An arginine on a helix of the target, large ribosomal subunit protein eL18 from Methanosarcina acetivorans, stood out in a site otherwise rich in acidic and hydrophobic side chains. The binder was a nanobody, numbered here sequentially along its chain, as is the target.

Target sequence: MGKKSLVKLTRKTNPRIVSLILTLKERANGDSAPIWKDIAKRLEAPSRNYAAVNISKINRHTAEDDVLLIPGKVLGAGLLDHPVTIAALTFSDSAFEKITEAGGKCLSLEEIMEANPKGSGIRIFR

Starting nanobody: ELQLVESGGGLVQAGGSLTVSCAASGFKISKADMGWSRQAPGKERELVAYIYLMGTTYYEDTVKGRFTISRDNAKNTLYLQMNSLKPEDTAMYYCARPPESDVEGSYWGQGTQVTVSG

Structure prediction before any mutation:
Amino acid sequence: MGKKSLVKLTRKTNPRIVSLILTLKERANGDSAPIWKDIAKRLEAPSRNYAAVNISKINRHTAEDDVLLIPGKVLGAGLLDHPVTIAALTFSDSAFEKITEAGGKCLSLEEIMEANPKGSGIRIFR
Amino acid sequence: ELQLVESGGGLVQAGGSLTVSCAASGFKISKADMGWSRQAPGKERELVAYIYLMGTTYYEDTVKGRFTISRDNAKNTLYLQMNSLKPEDTAMYYCARPPESDVEGSYWGQGTQVTVSG
């Protein structure tokens, strides 16, 4: 990584985010999984540009047992009437509750990367 | 309204043990990724340990086997148990949570100093 790339990453003050970006890039190369490079690129942007997705949008655009990745936060507005697995950077308390009450799962981005290294079947939501 | 307050730091002899804690308010730690970072004088802040939503943990290589991260959801408090402490573990230890916005620094507490004398 060159000096200009390192300066761009060091503008992120959260070491977890820096570590996550680096791990995503390594995983994309090591497992031939370009989804992780795409997610890393999104997380390199200012956090104000991260995704913010409400439960209602998820409910309208997913089916039972879909697996989603949201490079950003999940907000609690709306109802969820079927189980989905959602990996995200953060969940509001109400979003977390609604997902789990519908029989779904909330995962960290690191956890879905470990569980599904090639990223097969994951839909990216924004 | 979101606050993270670290405590439990102090002076300890090499080989000793110490537990630092982080009381969180304004959100539930059971519903968030949480972790510890540290910053030694003149060095950049580095990730030490992290606990994810499903309970999976991450440890930086130099602390594996010596440090244990845990959380008490009833107390909304994150812990770092540090054993077999070395002088190179001397640092300000910060509790961290995932960002909700693009506000740098708002995702850290004030820190608690751990000093390991050799």
């Amino acid at each position: 990584m060159g000096k200009k790339s390192l300066v761009k990453l060091t503008r992120k003050t959260n070491p977890r985010i820096v570590s996550l970006i680096l791990t995503l890039k390594e995983r994309a190369n090591g497992d031939s999984a370009p989804i992780w490079k795409d997610i890393a690129k999104r997380l390199e942007a200012p956090s104000r540009n991260y995704a913010a997705v409400n439960i209602s949008k998820i409910n309208r655009h997913t089916a039972e047992d879909d697996v989603l990745l949201i490079p950003g936060k999940v907000l609690g507005a709306g109802l969820l009437d079927h189980p989905v697995t959602i990996a995200a950077l953060t969940f509001s308390d109400s979003a977390f509750e609604k997902i789990t009450e519908a029989g779904g799962k909330c995962l960290s981005l690191e956890e879905i990367m470990e569980a599904n290294p090639k990223g097969s079947g994951i839909r990216i939501f924004r | 309204e979101l606050q993270l307050v670290e405590s439990g730091g102090g002076l300890v002899q090499a080989g000793g043990s110490l537990t630092v804690s982080c009381a969180a308010s304004g959100f539930k730690i059971s519903k968030a990724d949480m972790g510890w970072s540290r910053q030694a004088p003149g060095k950049e802040r580095e990730l030490v340990a992290y606990i994810y939503l499903m309970g999976t943990t991450y440890y930086e290589d130099t602390v594996k086997g010596r440090f244990t991260i845990s959380r008490d959801n009833a107390k909304n408090t994150l812990y770092l148990q540090m054993n077999s402490l070395k002088p190179e573990d001397t640092a300000m230890y910060y509790c961290a949570r995932p960002p909700e916005s693009d506000v740098e620094g708002s995702y850290w507490g004030q820190g608690t100093q751990v000093t390991v004398s050799g």

That arginine, Arg16, met the binder's CDR1, CDR2 and framework. CDR1 also faced the target's Asp93, Phe96 and Glu97, CDR2 lay along Cys106 to Glu111, and CDR3 reached toward Ser47. All structures and binding changes here were predicted by a model judging each variant's interface, and none was measured.

## Mutant 1: positions 50 and 56

CDR2 received glutamine in place of Tyr50, which lay against the target's Arg16, and asparagine in place of Thr56, which grazed Glu111. The mutant ranked far lower than the start, the initial running best. No reliable pose emerged, perhaps because the arginine had lost its aromatic neighbour.

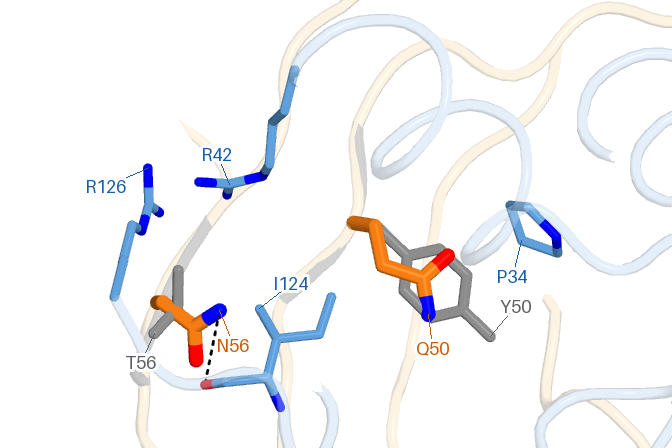
Gln50 and Asn56 (orange) are shown with the old side chains (gray, overlaid on the new pose) near target Pro34, Arg42, Ile124 and Arg126 (blue). These views use one predicted model apiece and draw its polar contacts as dashes; the text follows the consensus of the predictions, so the two can differ.

## Mutant 2: positions 100, 101 and 102

CDR3 took tyrosine in place of Glu100, asparagine in place of Ser101 and isoleucine in place of Asp102. Glu100 had brushed the target's Lys73 and Thr90, while the others hydrogen-bonded to Ser47. The modelled interface deteriorated slightly. Tyr100 hydrogen-bonded to Lys73, but Ile102 held Ser47 only through its backbone, a loss that may have outweighed the gain.

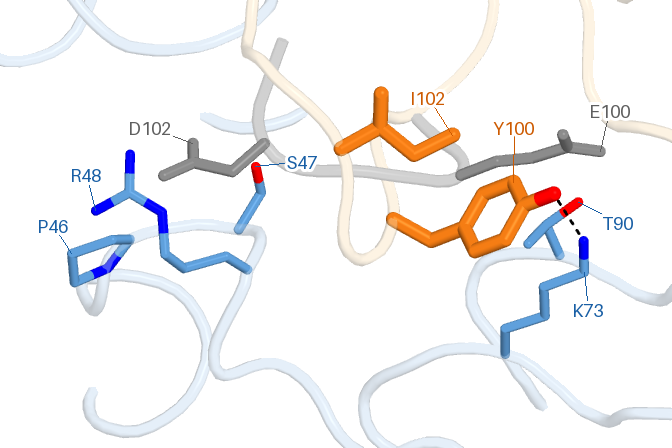
Tyr100 and Ile102 are shown with target Pro46, Ser47, Lys73 and Thr90.

## Mutant 3: positions 101 and 102

Glutamate in place of Ser101 and phenylalanine in place of Asp102 altered the CDR3 partners of the target's Ser47. This came out slightly behind in the prediction. Glu101 formed a salt bridge with target Lys12, and Phe102 rested on target Ser47, Tyr50 and Lys73, apparently without repaying the aspartate's lost hydrogen bonds.

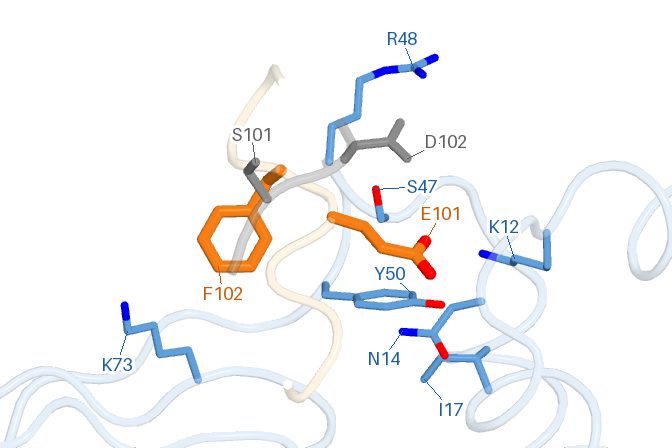
Glu101 and Phe102 appear with target Lys12, Ser47, Tyr50 and Lys73.

## Mutant 4: positions 33 and 103

Proline went in place of Asp33, the CDR1 residue salt-bridged to the target's Arg16 and hydrogen-bonded to Ser108, and leucine in place of Val103, which had no lasting contact. The pair was predicted to be strongly deleterious. The binder could not be placed with confidence, plausibly because proline cannot balance the arginine's charge.

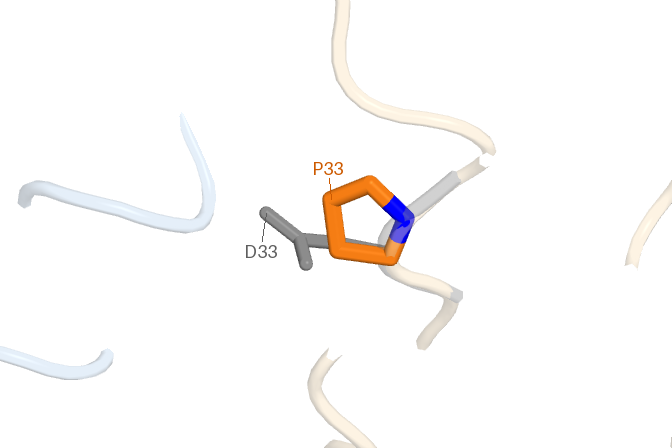
Pro33 is shown with the old binder overlaid on the new pose and no target residue close enough to draw.

## Mutant 5: positions 52 and 101

Asparagine stood in place of both Tyr52, which covered the target's Ser108, Glu110 and Glu111, and Ser101, whose backbone bonded to Ser47. The modelled interaction got much weaker, and the pose was uncertain. Asn101 had appeared in mutant 2 with little harm, so suspicion fell on the missing ring at 52.

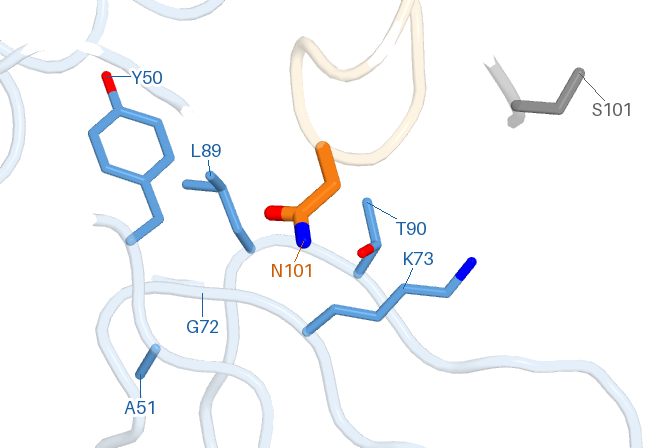
Asn101 appears near target Tyr50, Lys73 and Leu89, with the old binder overlaid on the new pose.

## Mutant 6: positions 33 and 54

Proline in place of Asp33, the partner of target Arg16, came with glutamine in place of Met54, which leaned from CDR2 on the target's Leu107 and Glu111. The mutant ranked far lower. It had no dependable pose, and either the lost charge or the more polar side chain beside Leu107 could have been responsible.

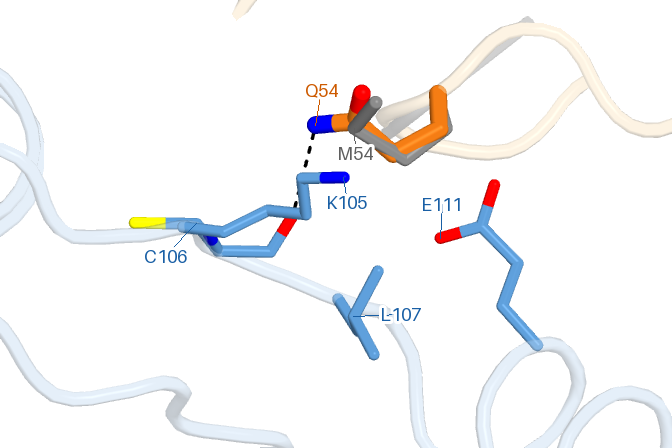
Gln54 is shown with target Lys105, Cys106, Leu107 and Glu111.

## Mutant 7: positions 33, 50 and 52

This mutant carried glutamine in place of Asp33, arginine in place of Tyr50 and threonine in place of Tyr52. The first two had touched the target's Arg16, and the third Ser108, Glu110 and Glu111. The modelled interface deteriorated sharply, leaving no trustworthy pose. Removing an acid and adding a positive charge beside Arg16 probably compounded the loss of both rings.

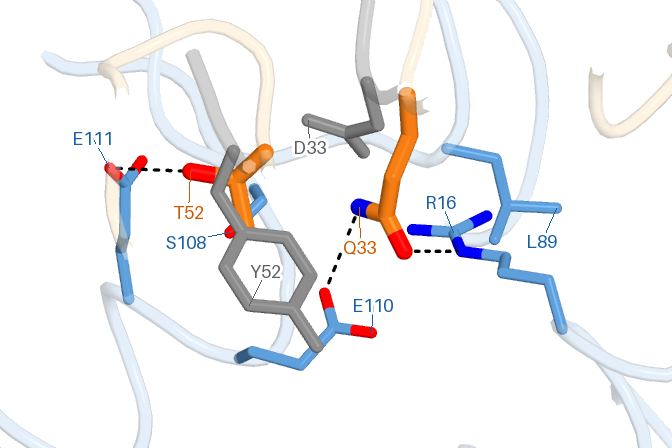
Gln33 and Thr52 appear with target Arg16, Ser108, Glu110 and Glu111.

## Mutant 8: positions 33, 52 and 54

Serine in place of Asp33, histidine in place of Tyr52 and tyrosine in place of Met54 changed residues facing the target's Arg16 and its stretch from Leu107 to Glu111. The combination came out far behind in the prediction. Without a settled pose, contacts could not explain why, though the loss of the acid was again a candidate.

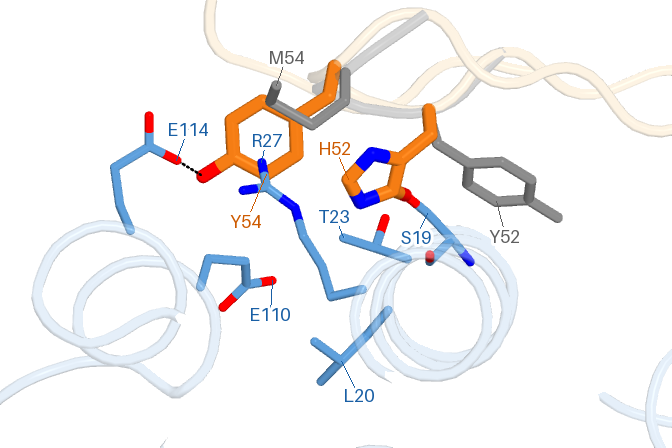
His52 and Tyr54 appear near target Leu20, Thr23 and Glu110, with the old binder overlaid on the new pose.

## Mutant 9: positions 50, 54 and 103

The binder took glutamate in place of Tyr50 and glutamine in place of both Met54 and Val103. Tyr50 had touched target Arg16, Met54 had touched Leu107 and Glu111, and Val103 had no steady partner. The set was predicted to be highly deleterious, with no reliable pose. An acid might seem suited to Arg16, but it lacks a ring's flat packing surface.

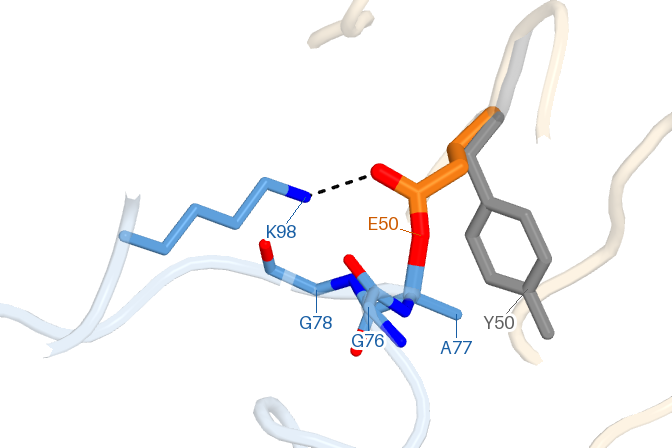
Glu50 appears near target Gly76, Ala77 and Lys98, with the old binder overlaid on the new pose.

## Mutant 10: positions 54 and 56

CDR2 received asparagine in place of Met54, which contacted the target's Leu107 and Glu111, and tyrosine in place of Thr56, which skimmed Glu111. The modelled interaction became far weaker. The pose was unresolved, so polarity beside Leu107 and extra bulk at 56 remained only possible causes.

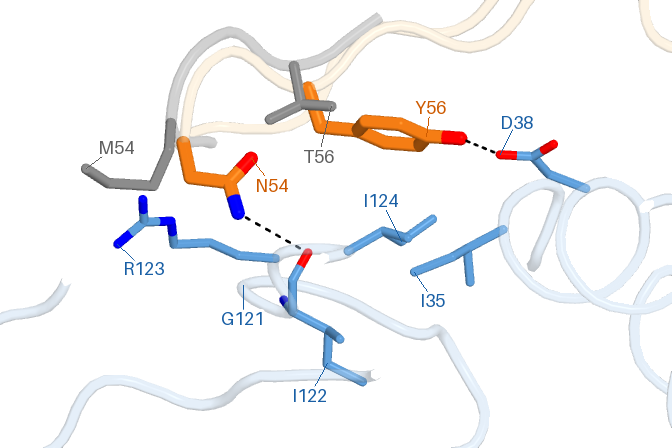
Asn54 and Tyr56 appear near target Ile35, Asp38 and Arg123, with the old binder overlaid on the new pose.

## Mutant 11: positions 52 and 104

Phenylalanine went in place of Tyr52, over the target's Ser108, Glu110 and Glu111, and arginine in place of Glu104, against Thr13. The pair was predicted to be neutral and was not kept. Phe52 preserved the tyrosine's packing, suggesting that the hydroxyl was dispensable, while Arg104 found no lasting partner.

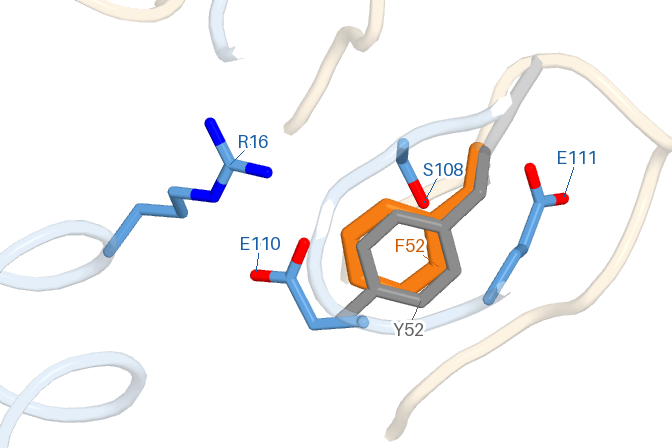
Phe52 is shown with target Arg16, Ser108, Glu110 and Glu111.

## Mutant 12: positions 52 and 100

Phenylalanine in place of Tyr52, on that same patch, was paired with aspartate in place of Glu100, which only grazed the target's Lys73 and Thr90. The modelled interface improved, and this mutant replaced the start as the running best. Phe52 packed as before, and Asp100 formed a salt bridge with Lys73. The shorter acid may have positioned its charge better, though it was never tested alone.

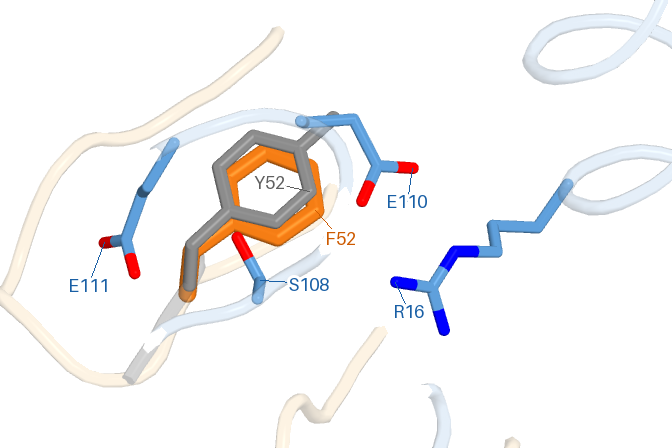
Phe52 appears among target Arg16, Ser108, Glu110 and Glu111.

## Mutant 13: positions 33, 98 and 101

The substitutions were proline in place of Asp33, threonine in place of Pro98 and proline in place of Ser101. On the target, the old residues had respectively paired with Arg16, rested on Thr90, and brushed Ser47 and Arg48. The mutant ranked far lower than the running best. Like every earlier mutant lacking Asp33, it had no convincing pose.

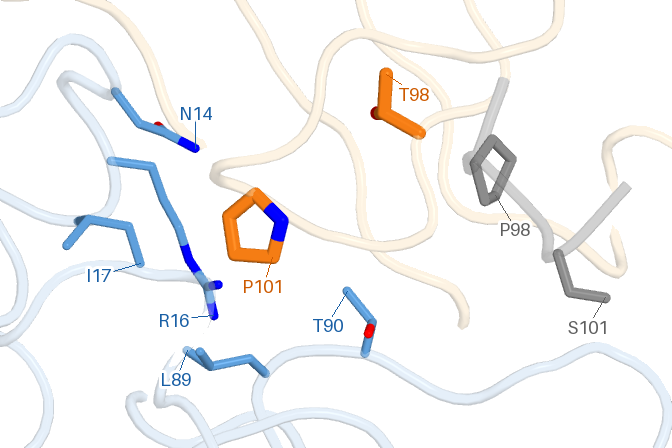
Thr98 and Pro101 appear near target Asn14, Arg16 and Leu89, with the old binder overlaid on the new pose.

## Mutant 14: positions 31, 50 and 101

Alanine stood in place of Lys31, and aspartate in place of both Tyr50 and Ser101. Lys31 had spanned the target's Asp93, Phe96 and Glu97, Tyr50 had flanked Arg16, and Ser101 had skimmed Ser47 and Arg48. The result came out behind in the prediction. Ala31 reached only Phe96, losing the salt bridge to Glu97, and Asp50 scarcely met Arg16. Reduced packing probably outweighed the new hydrogen bonds to Ser47.

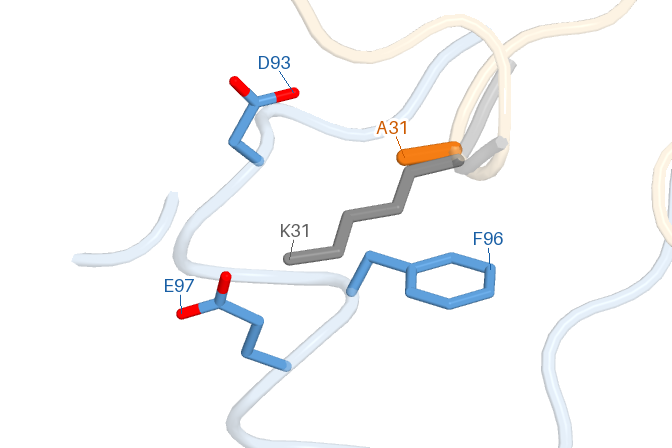
Ala31 is shown with target Asp93, Phe96 and Glu97.

## Mutant 15: positions 31, 54 and 99

Histidine went in place of Lys31, alanine in place of Met54 and aspartate in place of Pro99. These had touched, in turn, the target's helix from Asp93 to Glu97, Leu107 and Glu111, and Ile17. Together they were predicted to be beneficial, and all three entered the running best. His31 kept the helix packing and hydrogen-bonded to Asp93, while the binder's Lys28 took over the salt bridge to Glu97. Ala54 and Gly55 bonded to Glu111 through their backbones, and Asp99 only brushed Ser47. The added polar contacts may have outweighed the packing lost at Leu107 and Ile17.

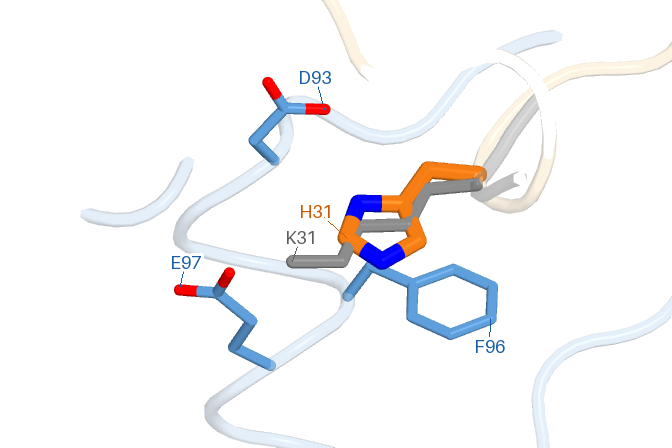
His31 is shown with target Asp93, Phe96 and Glu97.

## Mutant 16: positions 98 and 101

CDR3 took threonine in place of Pro98, now against the target's Arg16, and proline in place of Ser101, whose backbone bonded to Ser47. The modelled interaction got stronger, making this the running best. In a shifted pose, Thr98 made backbone hydrogen bonds to target Asn14 and Arg16, Pro101 nestled against target Ser47, Tyr50 and Leu89, and some framework contacts fell away. Moving the proline may have freed the backbone at 98 while stiffening the loop further along. The same pair had featured in mutant 13, implicating Pro33 there, although the backgrounds differed.

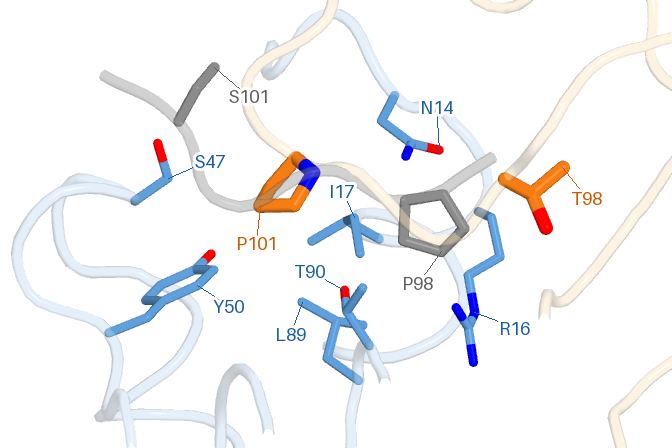
Thr98 and Pro101 appear with target Asn14, Arg16, Ser47, Tyr50 and Leu89.

## Mutant 17: positions 98 and 103

Isoleucine in place of Thr98, which bonded to the target's Asn14 and Arg16, accompanied glycine in place of Val103, which had no stable contact. The mutant ranked about level, and the running best stood. Ile98 retained the packing and backbone bond to Arg16, and Gly103 bonded to Asn14, suggesting that position 98 did not depend on threonine's hydroxyl.

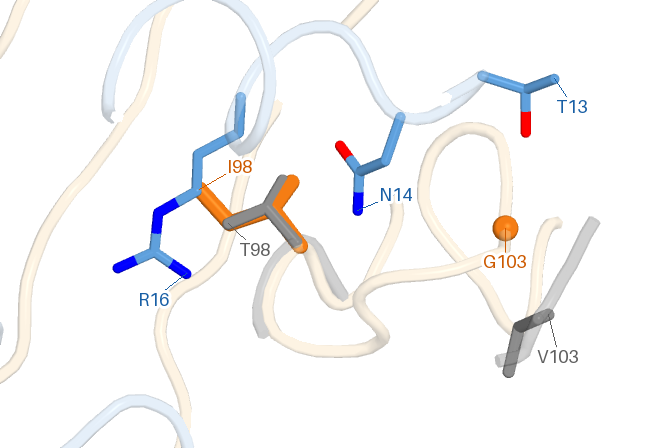
Ile98 and Gly103 are shown with target Thr13, Asn14 and Arg16.

## Mutant 18: positions 28, 31 and 105

The binder received threonine in place of Lys28, arginine in place of His31 and proline in place of Gly105. The first two had held the target's helix from Asp93 to Glu97, while Gly105 had no regular partner. The modelled interface deteriorated greatly. Arg31 formed a salt bridge with Glu97, but neither it nor Thr28 held Asp93, and binder Thr98 lost its backbone bonds. Both a looser CDR1 and a CDR3 distorted by Pro105 were plausible causes.

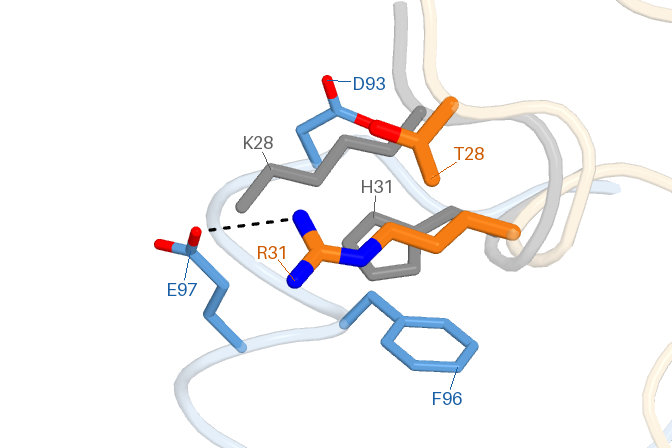
Thr28 and Arg31 are shown with target Asp93, Phe96 and Glu97.

## The resulting design and the target's preferences

Mutant 16 was the overall best, ranking far higher than the start with a confidently predicted interface. It carried His31, Phe52, Ala54, Thr98, Asp99, Asp100 and Pro101.

Final nanobody: ELQLVESGGGLVQAGGSLTVSCAASGFKISHADMGWSRQAPGKERELVAYIFLAGTTYYEDTVKGRFTISRDNAKNTLYLQMNSLKPEDTAMYYCARTDDPDVEGSYWGQGTQVTVSG

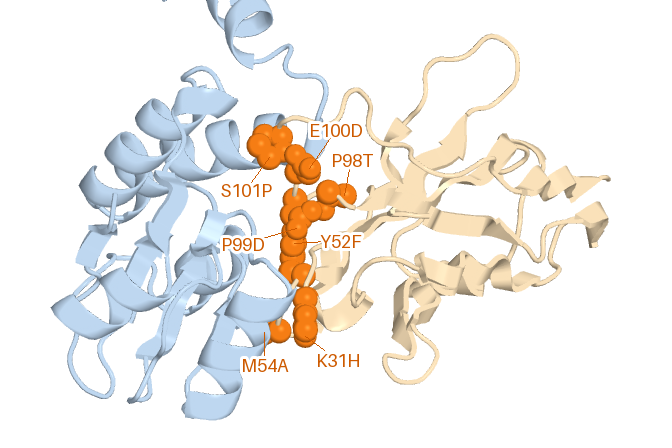
The whole complex is shown with the target pale blue, the binder pale orange and the side chains that differ from the start as orange spheres.

The predictions favored surrounding the target's Arg16 with an acid at binder position 33, an aromatic ring at 50 and a backbone free to hydrogen-bond at 98. Against the target's Asp93, Phe96 and Glu97, they favored lysine at 28 with histidine at 31. In CDR2, either tyrosine or phenylalanine served at 52, and alanine sufficed at 54, where the backbone bonded to target Glu111. The binder's Leu53, never varied, covered target Phe91, Phe96, Cys106 and Leu107.

In CDR3, the preferred design set proline at 101 against target Tyr50 and Leu89, and kept aspartate at 102 for Ser47. It also retained aspartate at 100, although that residue's salt bridge to target Lys73 had given way to a backbone bond with Asn14.

The predictions disfavored mutants that removed the acid at 33, replaced the rings at 50 or 52 with smaller or charged polar residues, put an amide or tyrosine at 54, or gave up contact with target Asp93. Hydrophobic residues at 102 accompanied milder setbacks. Because substitutions always came in groups, each single-position preference remained an inference.